# Redesigning a nanobody against an isochorismatase family protein

The target is an isochorismatase family protein from Actinomycetota, and the binder is a nanobody.

Target sequence: MTAGDPDDPRFPLGRGERTALVVVDMLNDYDHPDAEPLRRNAEDVVPAIARLRGVAREQDVPVIHVNDNHGLWSADRQALVDMARRGAPDHLIDPVVPDDDAPFVVKARHSIFYGSPLEYLLEREGIGRLVLTGQVTEQCILYSALDAYIRHFAVVVPRDAVAHIDDGLADAALRMMESNMRAQVTTAEDVELRPEG

Starting nanobody sequence: QVQLQESGGGLVQAGGSLRLSCAASGTTLSDATTGWYRQAPGKEREFVATIYWNGSTYYADSVKGRFTISRDNAKNTVYLQMNSLKPEDTAVYYCAVVTLTLRGVVTLLFYWGQGTQVTVSS

All structures here are computed models, and whether a change helps or hurts binding is likewise a computer prediction that no experiment has confirmed.

## G104Y + L108P

Both mutations fall in CDR3 of the starting nanobody. Gly104 makes only slight contact with the target's Arg77 and Phe104. Leu108 lies against the target's Pro117 and Tyr120, a hydrophobic and an aromatic neighbor. The variant puts a large aromatic ring at 104 and a rigid proline at 108.

Predicted affinity falls sharply, and the starting design remains the best so far. The model finds no dependable placement for the variant, so its new contacts cannot be read. One possible reason is that proline stiffens the loop and offers less hydrophobic surface than leucine, but the two mutations cannot be separated.

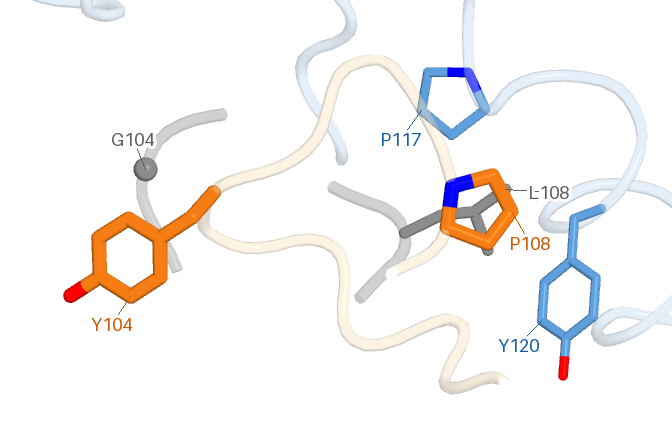
Close-up of G104Y and L108P laid onto the earlier design's pose, with old side chains gray, new ones orange, and the target's Pro117 and Tyr120 blue. In every panel, a dashed line is a polar contact in that particular model; the text goes by what most predictions agree on, which may be fewer bonds.

## D31Q + L100F

Asp31, in CDR1, just reaches the target's Arg124. Leu100, in CDR3, rests on Tyr120, Leu121 and Arg124 of the target's helix. Gln31 is neutral where aspartate is negative, while Phe100 exchanges a branched aliphatic side chain for a flat aromatic ring.

The pair is expected to reduce affinity by a large margin, so neither mutation is kept. Again the predicted pose is too uncertain to show what the new side chains touch. Phenylalanine is bulkier than leucine and may not fit the space Leu100 occupied, though the loss of charge at 31 could also contribute.

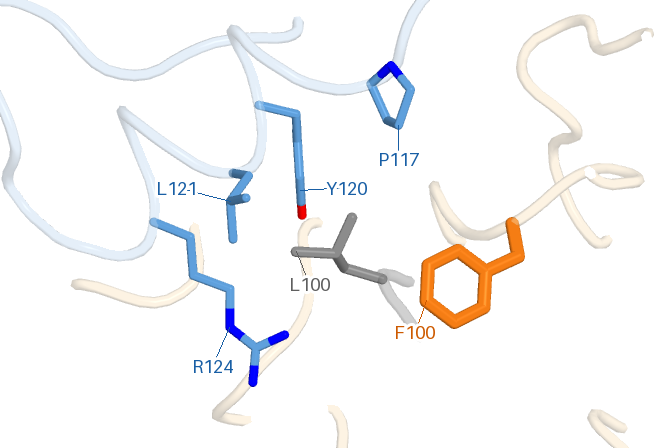
Close-up of L100F laid onto the earlier design's pose, with the target's Pro117, Tyr120, Leu121 and Arg124 drawn.

## Y52T + L108P

Tyr52 is a CDR2 residue with a broad role. Its side chain hydrogen-bonds to the backbone of the target's Pro9, Arg10 and Phe11, and it also contacts the side of that loop through Pro12. Threonine keeps a hydroxyl but loses the ring. L108P returns here with a different partner, again replacing the leucine that meets Pro117 and Tyr120.

Predicted affinity drops steeply, and the best design so far is unchanged. No trustworthy arrangement emerges for the variant. A likely contributor is the smaller surface of threonine, which cannot cover as much of the proline-rich loop as tyrosine does in this pose.

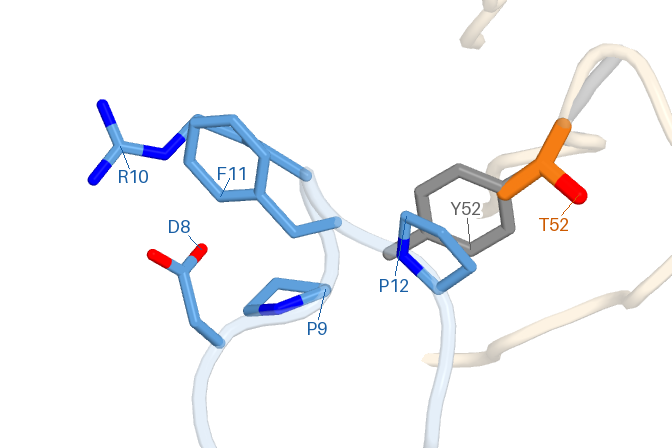
Close-up of Y52T laid onto the earlier design's pose, with the target's Asp8, Pro9, Arg10, Phe11 and Pro12 drawn.

## Y52T + V98F + V105I

Y52T now comes with two CDR3 mutations. Val98 touches the target's Tyr120, and Val105 sits among Asp76, Phe104 and Val106 of the target. Both replacements stay hydrophobic: Phe98 is larger and aromatic, and Ile105 is one carbon longer than valine.

This variant is also expected to reduce affinity greatly, and it is set aside. Its contacts remain unresolved. The loss of the ring at 52 may again matter, but three mutations arrive together, and nothing here shows whether Phe98 or Ile105 is harmful.

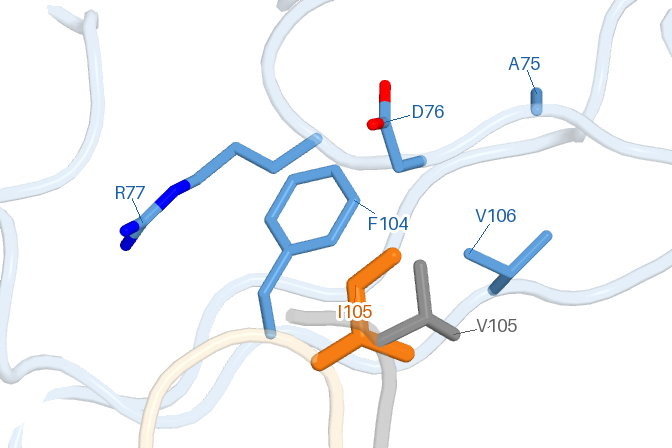
Close-up of V105I, with the target's Ala75, Asp76, Arg77, Phe104 and Val106 drawn.

## T33D + L100Y

Thr33, in CDR1, hydrogen-bonds to the target's Tyr120, and Leu100 in CDR3 covers Tyr120, Leu121 and Arg124. Asp33 introduces a negative charge in place of a neutral hydroxyl. Tyr100 brings a ring and a polar hydroxyl to a spot held by a purely hydrophobic side chain.

Predicted affinity falls, clearly but less drastically than in the variants above, and the earlier residues stay. The modelled interface is not settled enough to list new contacts. The added polarity at 100 may suit the Leu121 side of this patch poorly, although Asp33 is an equally open suspect.

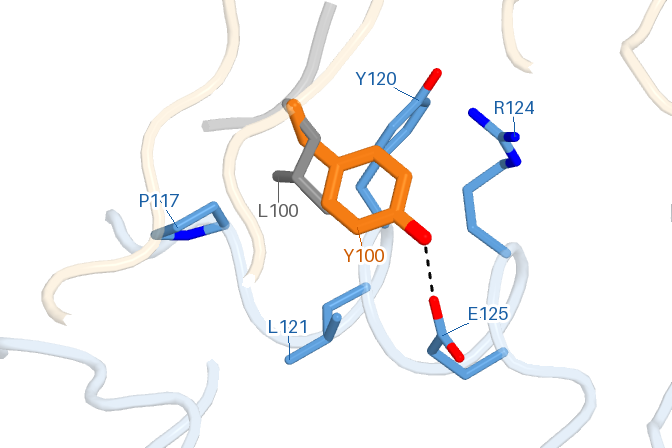
Close-up of L100Y, with the target's Pro117, Tyr120, Leu121, Arg124 and Glu125 drawn.

## D31M + G104I

The two positions are both at the edge of the interface: Asp31 near the target's Arg124, and Gly104 near its Arg77 and Phe104. Met31 trades charge for a long hydrophobic side chain. Ile104 gives a branched side chain to a position that had none.

The outcome is a large predicted loss of affinity, and the best design so far stands. Where the new side chains would settle is unclear. Glycine is the smallest and most flexible residue, so a bulky replacement may disturb the CDR3 loop, an idea that fits G104Y as well.

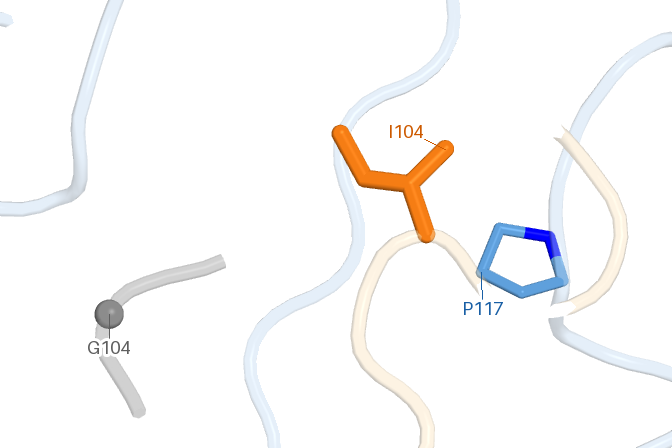
Close-up of G104I laid onto the earlier design's pose, with the target's Pro117 drawn.

## Y58L + V106M

Tyr58, in CDR2, hydrogen-bonds through its side chain to the backbone of the target's Pro6 and contacts Pro6 and Pro9. Val106, in CDR3, is more enclosed. It touches the target's Pro103, Phe104, Val105, Pro117 and Leu121, and its backbone pairs with that of Phe104. Leu58 has neither ring nor hydroxyl; Met106 is longer and more flexible than valine.

Predicted affinity falls far below that of the best design so far, which is retained. The model gives no reliable view of the altered contacts. Methionine's extra length may be hard to accommodate among so many neighbors, but the change at 58 could be just as costly.

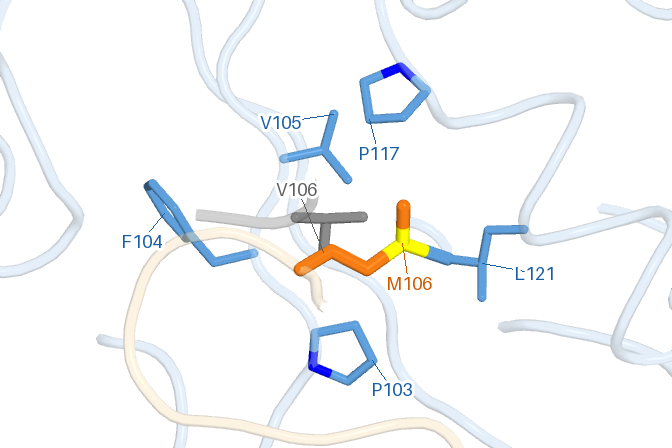
Close-up of V106M, with the target's Pro103, Phe104, Val105, Pro117 and Leu121 drawn.

## Y58H + L100I + G104R

Tyr58 again faces the target's Pro6 and Pro9, Leu100 meets Tyr120, Leu121 and Arg124, and Gly104 lies close to Arg77 and Phe104. His58 is a smaller, more polar ring. Ile100 has the same atoms as leucine, branched differently. Arg104 is long and positively charged.

This combination is expected to reduce affinity severely, and all three original residues remain. No contact can be assigned with confidence. Placing a positive charge near the target's own Arg77 may cause repulsion, but the variant does not isolate that effect.

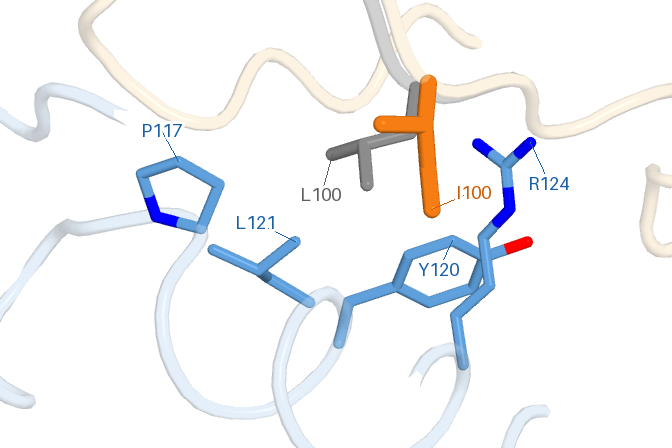
Close-up of L100I laid onto the earlier design's pose, with the target's Pro117, Tyr120, Leu121 and Arg124 drawn.

## V98L + L108P

Both CDR3 residues contact the target's Tyr120, and Leu108 also reaches Pro117. Leu98 is a modest enlargement of valine that keeps its hydrophobic character. Pro108 appears for a third time, now beside a conservative change.

Predicted affinity again declines heavily, so the best design so far carries on as it was. The variant's position on the target is unresolved. With such a mild companion, the rigid proline is a reasonable suspect, yet L108P has never been tried alone.

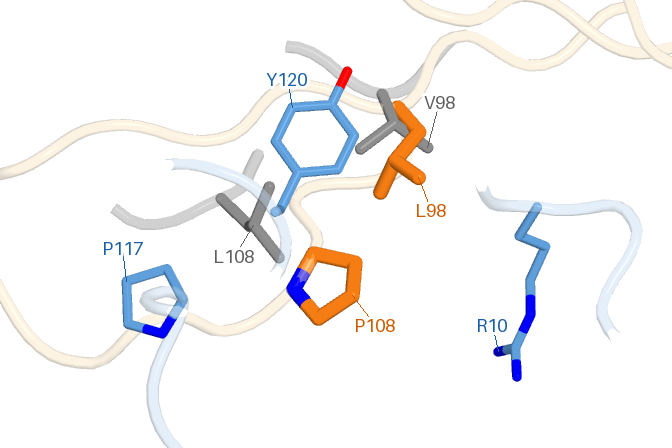
Close-up of L108P and V98L laid onto the earlier design's pose, with the target's Arg10, Pro117 and Tyr120 drawn.

## W53N + V106E

Trp53, in CDR2, spreads over the target's Pro12, Tyr120, Glu123 and Arg124. Val106 sits in its hydrophobic setting against the strand and helix. Asn53 is small and polar, and Glu106 carries a negative charge.

The variant is predicted to bind far more weakly, and neither mutation is carried forward. Its new interactions cannot be made out. A charge among Phe104, Val105 and Leu121 is likely to be unfavorable, while the loss of the tryptophan ring offers a second plausible cause.

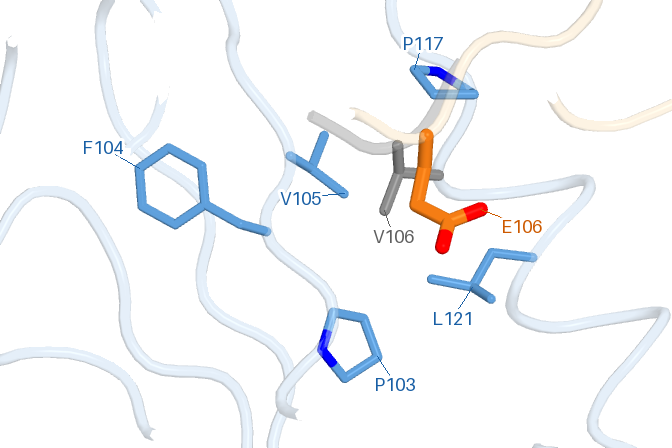
Close-up of V106E laid onto the earlier design's pose, with the target's Pro103, Phe104, Val105, Pro117 and Leu121 drawn.

## D31E + L100W + L108E

Asp31 lies near the target's Arg124, Leu100 covers Tyr120, Leu121 and Arg124, and Leu108 meets Pro117 and Tyr120. Glu31 keeps the negative charge on a longer side chain. Trp100 is much larger than leucine, and Glu108 turns a hydrophobic contact into a charged one.

Affinity is expected to fall by a wide margin, leaving the best design so far in place. The modelled complex is too uncertain for a contact-by-contact comparison. Charge at 108 fits poorly with the hydrophobic surface there and may be part of the problem, as may the bulk at 100.

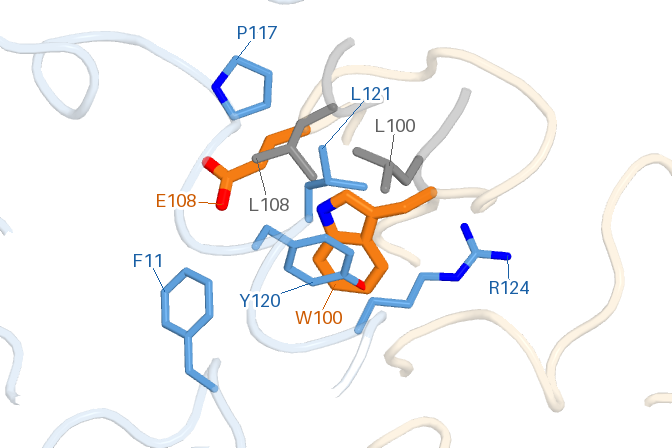
Close-up of L100W and L108E laid onto the earlier design's pose, with the target's Phe11, Pro117, Tyr120, Leu121 and Arg124 drawn.

## W53D + V105R

Trp53 still spans the target's Pro12, Tyr120, Glu123 and Arg124, and Val105 touches Asp76, Phe104 and Val106. Asp53 is small and negative. Arg105 is long and positive, with the oppositely charged Asp76 among the neighbors of the residue it replaces.

Predicted affinity plunges, and both mutations are dropped. There is no dependable sign that Arg105 reaches Asp76. The loss of a large aromatic surface at 53 is one likely reason, shared with W53N, but the contribution of Arg105 remains unknown.

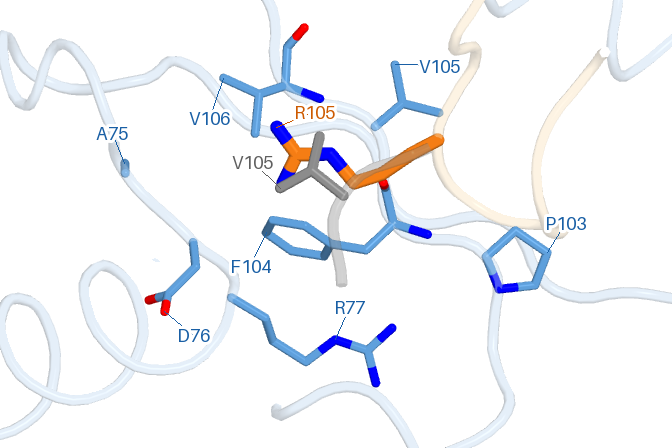
Close-up of V105R laid onto the earlier design's pose, with the target's Ala75, Asp76, Arg77, Pro103, Phe104, Val105 and Val106 drawn.

## V98W + L100F + L108I

All three mutations change CDR3 residues that contact the target's Tyr120; Leu100 also touches Leu121 and Arg124, and Leu108 touches Pro117. Every replacement is hydrophobic. Trp98 is much larger than valine, Phe100 replaces a branched chain with a ring, and Ile108 moves the branch point.

The variant is expected to reduce affinity markedly, so the original trio stays. Its pose is not well defined. Since hydrophobic character is kept throughout, size and shape may be what matters, although the contacts cannot say at which position.

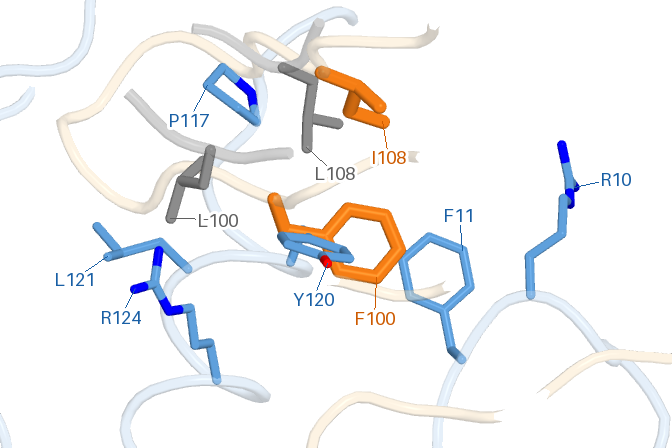
Close-up of L100F and L108I laid onto the earlier design's pose, with the target's Arg10, Phe11, Pro117, Tyr120, Leu121 and Arg124 drawn.

## N54R + Y58F

Both mutations are in CDR2. Asn54 only grazes the target's Pro12. Tyr58 hydrogen-bonds to the backbone of Pro6 and touches Pro6 and Pro9. Arg54 is longer and positively charged, and Phe58 keeps the ring but lacks the hydroxyl.

Predicted affinity rises strongly, and this variant becomes the best design so far. The whole pose shifts. Arg54 now contacts the target's Gly126, and Phe58 has moved to Pro12. The binder's Tyr37 and Thr50 gain contact with Phe11, and Phe47 with Pro12, while Thr33 loses its hydrogen bond to Tyr120 and Tyr52 its contact with Phe11. Phenylalanine's hydrophobic ring probably suits Pro12, but the gain belongs to the pair.

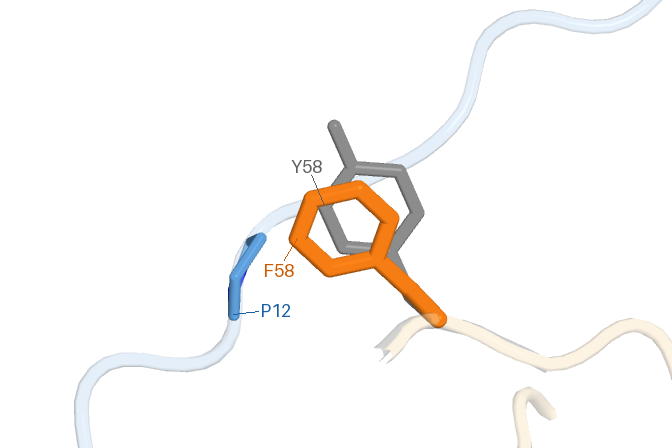
Close-up of Y58F, with the old binder laid onto the new pose and the target's Pro12 drawn.

## T34L + A96N + L102P

In the shifted pose, Thr34 of CDR1 lightly touches the target's Phe11. In CDR3, Ala96 lies against Pro9, and Leu102 makes marginal contact with Leu121 and Arg124. Leu34 is larger and hydrophobic, Asn96 is larger and polar, and Pro102 is rigid.

Predicted affinity falls steeply from its new level, and the N54R + Y58F design is kept. The model no longer places the binder reliably. A polar side chain at 96 may be a poor match for Pro9, but any of the three mutations could be responsible.

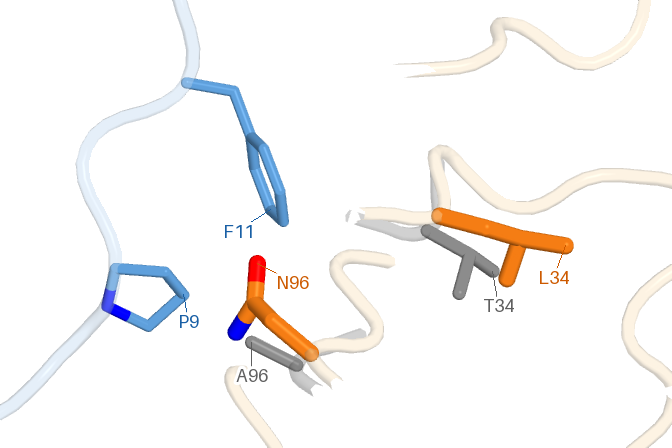
Close-up of A96N and T34L laid onto the earlier design's pose, with the target's Pro9 and Phe11 drawn.

## V105A + L108Y + Y111S

Val105 contacts the target's Asp76, Phe104 and Val106, and Leu108 contacts Pro117 and Tyr120. Tyr111, also in CDR3, has no lasting contact with the target. Ala105 trims the side chain, Tyr108 adds a ring and a hydroxyl, and Ser111 removes a large ring.

The change is expected to reduce affinity substantially, and the best design so far is untouched. No new contacts can be trusted. Alanine offers less hydrophobic surface than valine, which may weaken the contact with the strand, but the size of the drop cannot be assigned to one position.

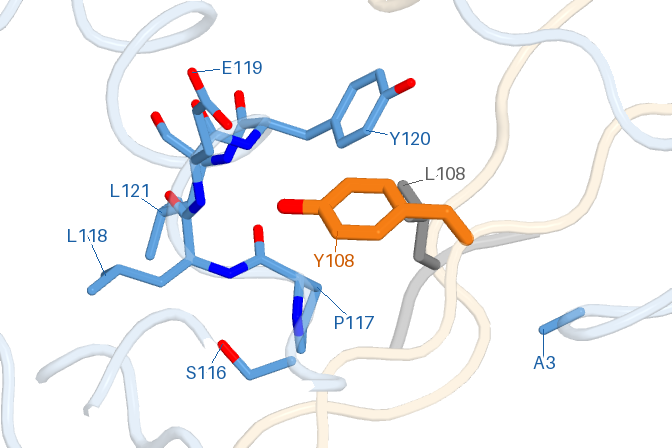
Close-up of L108Y laid onto the earlier design's pose, with the target's Ala3, Ser116, Pro117, Leu118, Glu119, Tyr120 and Leu121 drawn.

## Y52T + W53F

Since the pose shift, Tyr52 hydrogen-bonds to the backbone of the target's Pro12 and touches Pro12, Leu13 and Glu123. Trp53 lies on Tyr120, Glu123 and Arg124. Thr52 is smaller but still has a hydroxyl, and Phe53 is a smaller aromatic residue.

Predicted affinity rises, and both mutations are carried forward. Thr52 contacts Leu13 and Glu123 and hydrogen-bonds to Glu123. Phe53 keeps Tyr120 and Arg124, and its backbone hydrogen-bonds to Glu123. Nearby, Asp31 forms a salt bridge with Arg124, Thr33 meets Tyr120 and Arg54 reaches Glu123, while Val105 loses Phe104. Threonine can form a hydrogen bond while taking up less room, which may suit this pose better than the original one.

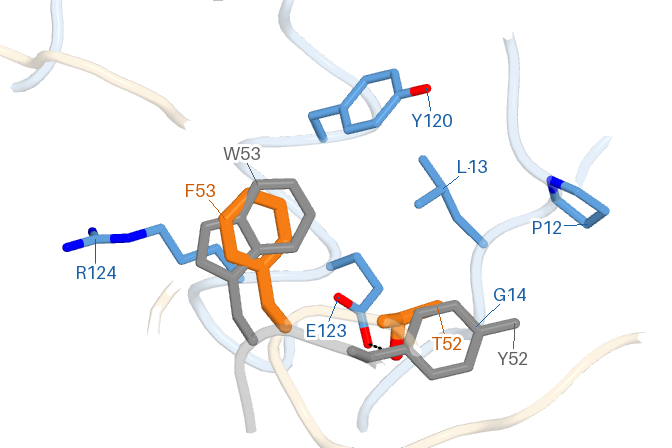
Close-up of Y52T and W53F, with the target's Pro12, Leu13, Gly14, Tyr120, Glu123 and Arg124 drawn.

## T33G + V98F + F110L

Thr33 and Val98 both touch the target's Phe11 and Tyr120, from CDR1 and CDR3 respectively. Phe110, also in CDR3, lies against Asp8 and Pro9. Gly33 removes a side chain, Phe98 enlarges one, and Leu110 replaces a ring with a smaller aliphatic group.

The variant is expected to enhance affinity, and it becomes the best design so far. Gly33 has no steady contact. Phe98 holds Phe11 and Tyr120 and adds Leu13, while Leu110 turns up on Phe11. There are losses too: the Asp31 salt bridge with Arg124, Thr50's contact with Phe11 and Ala96's with Pro9. The larger aromatic surface of Phe98 may outweigh them, though the three mutations are not separated.

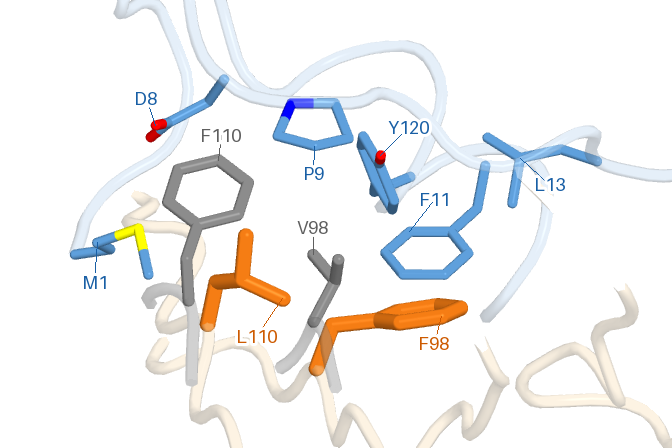
Close-up of V98F and F110L, with the target's Met1, Asp8, Pro9, Phe11, Leu13 and Tyr120 drawn.

## The final design

The last variant is the overall best, with a predicted affinity far above that of the starting nanobody. It carries T33G, Y52T, W53F, N54R, Y58F, V98F and F110L.

Final nanobody sequence: QVQLQESGGGLVQAGGSLRLSCAASGTTLSDAGTGWYRQAPGKEREFVATITFRGSTFYADSVKGRFTISRDNAKNTVYLQMNSLKPEDTAVYYCAVFTLTLRGVVTLLLYWGQGTQVTVSS

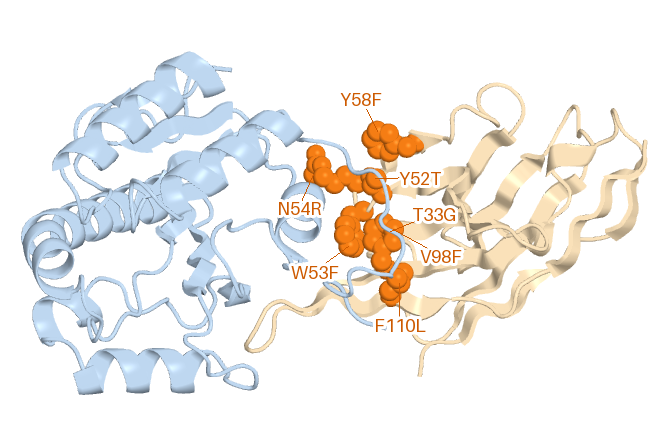
The whole final complex, with the target pale blue, the binder pale orange, and the side chains that differ from the start shown as orange spheres.

## What this target wants from a binder

The predictions favor a largely hydrophobic binder surface with a few well-placed polar contacts. Against the target's Pro9 to Gly14 loop, the final model uses Tyr37, Phe47, Phe58, Phe98 and Leu110. Tyr37 also hydrogen-bonds to the backbone of Arg10. An aromatic residue at 58 looks suitable, with phenylalanine present in the large gain and leucine and histidine only in losing combinations. Phenylalanine at 98 depends on context: it appears in one losing variant in the original pose and one winning variant after the shift.

Along the helix bearing Tyr120, Glu123 and Arg124, position 53 favors an aromatic side chain; asparagine and aspartate appear only in variants predicted to be worse. Position 52 teaches caution, because threonine accompanies losses in the first pose and a gain in the second. Arg54 reaches Glu123, Arg124 and Gly126 in the final model, but its own share of the improvement is unknown.

In CDR3, the safest course is to keep Leu100, Val105, Val106 and Leu108, which together cover the helix and the strand around Phe104. Every variant that changes any of them is predicted to be worse, even when the replacement is also hydrophobic. Charge at 106 or 108 and proline at 108 look especially unpromising, and Gly104 is best left small. These mutations always came in combinations, so each warning is a preference to test singly, not a settled rule.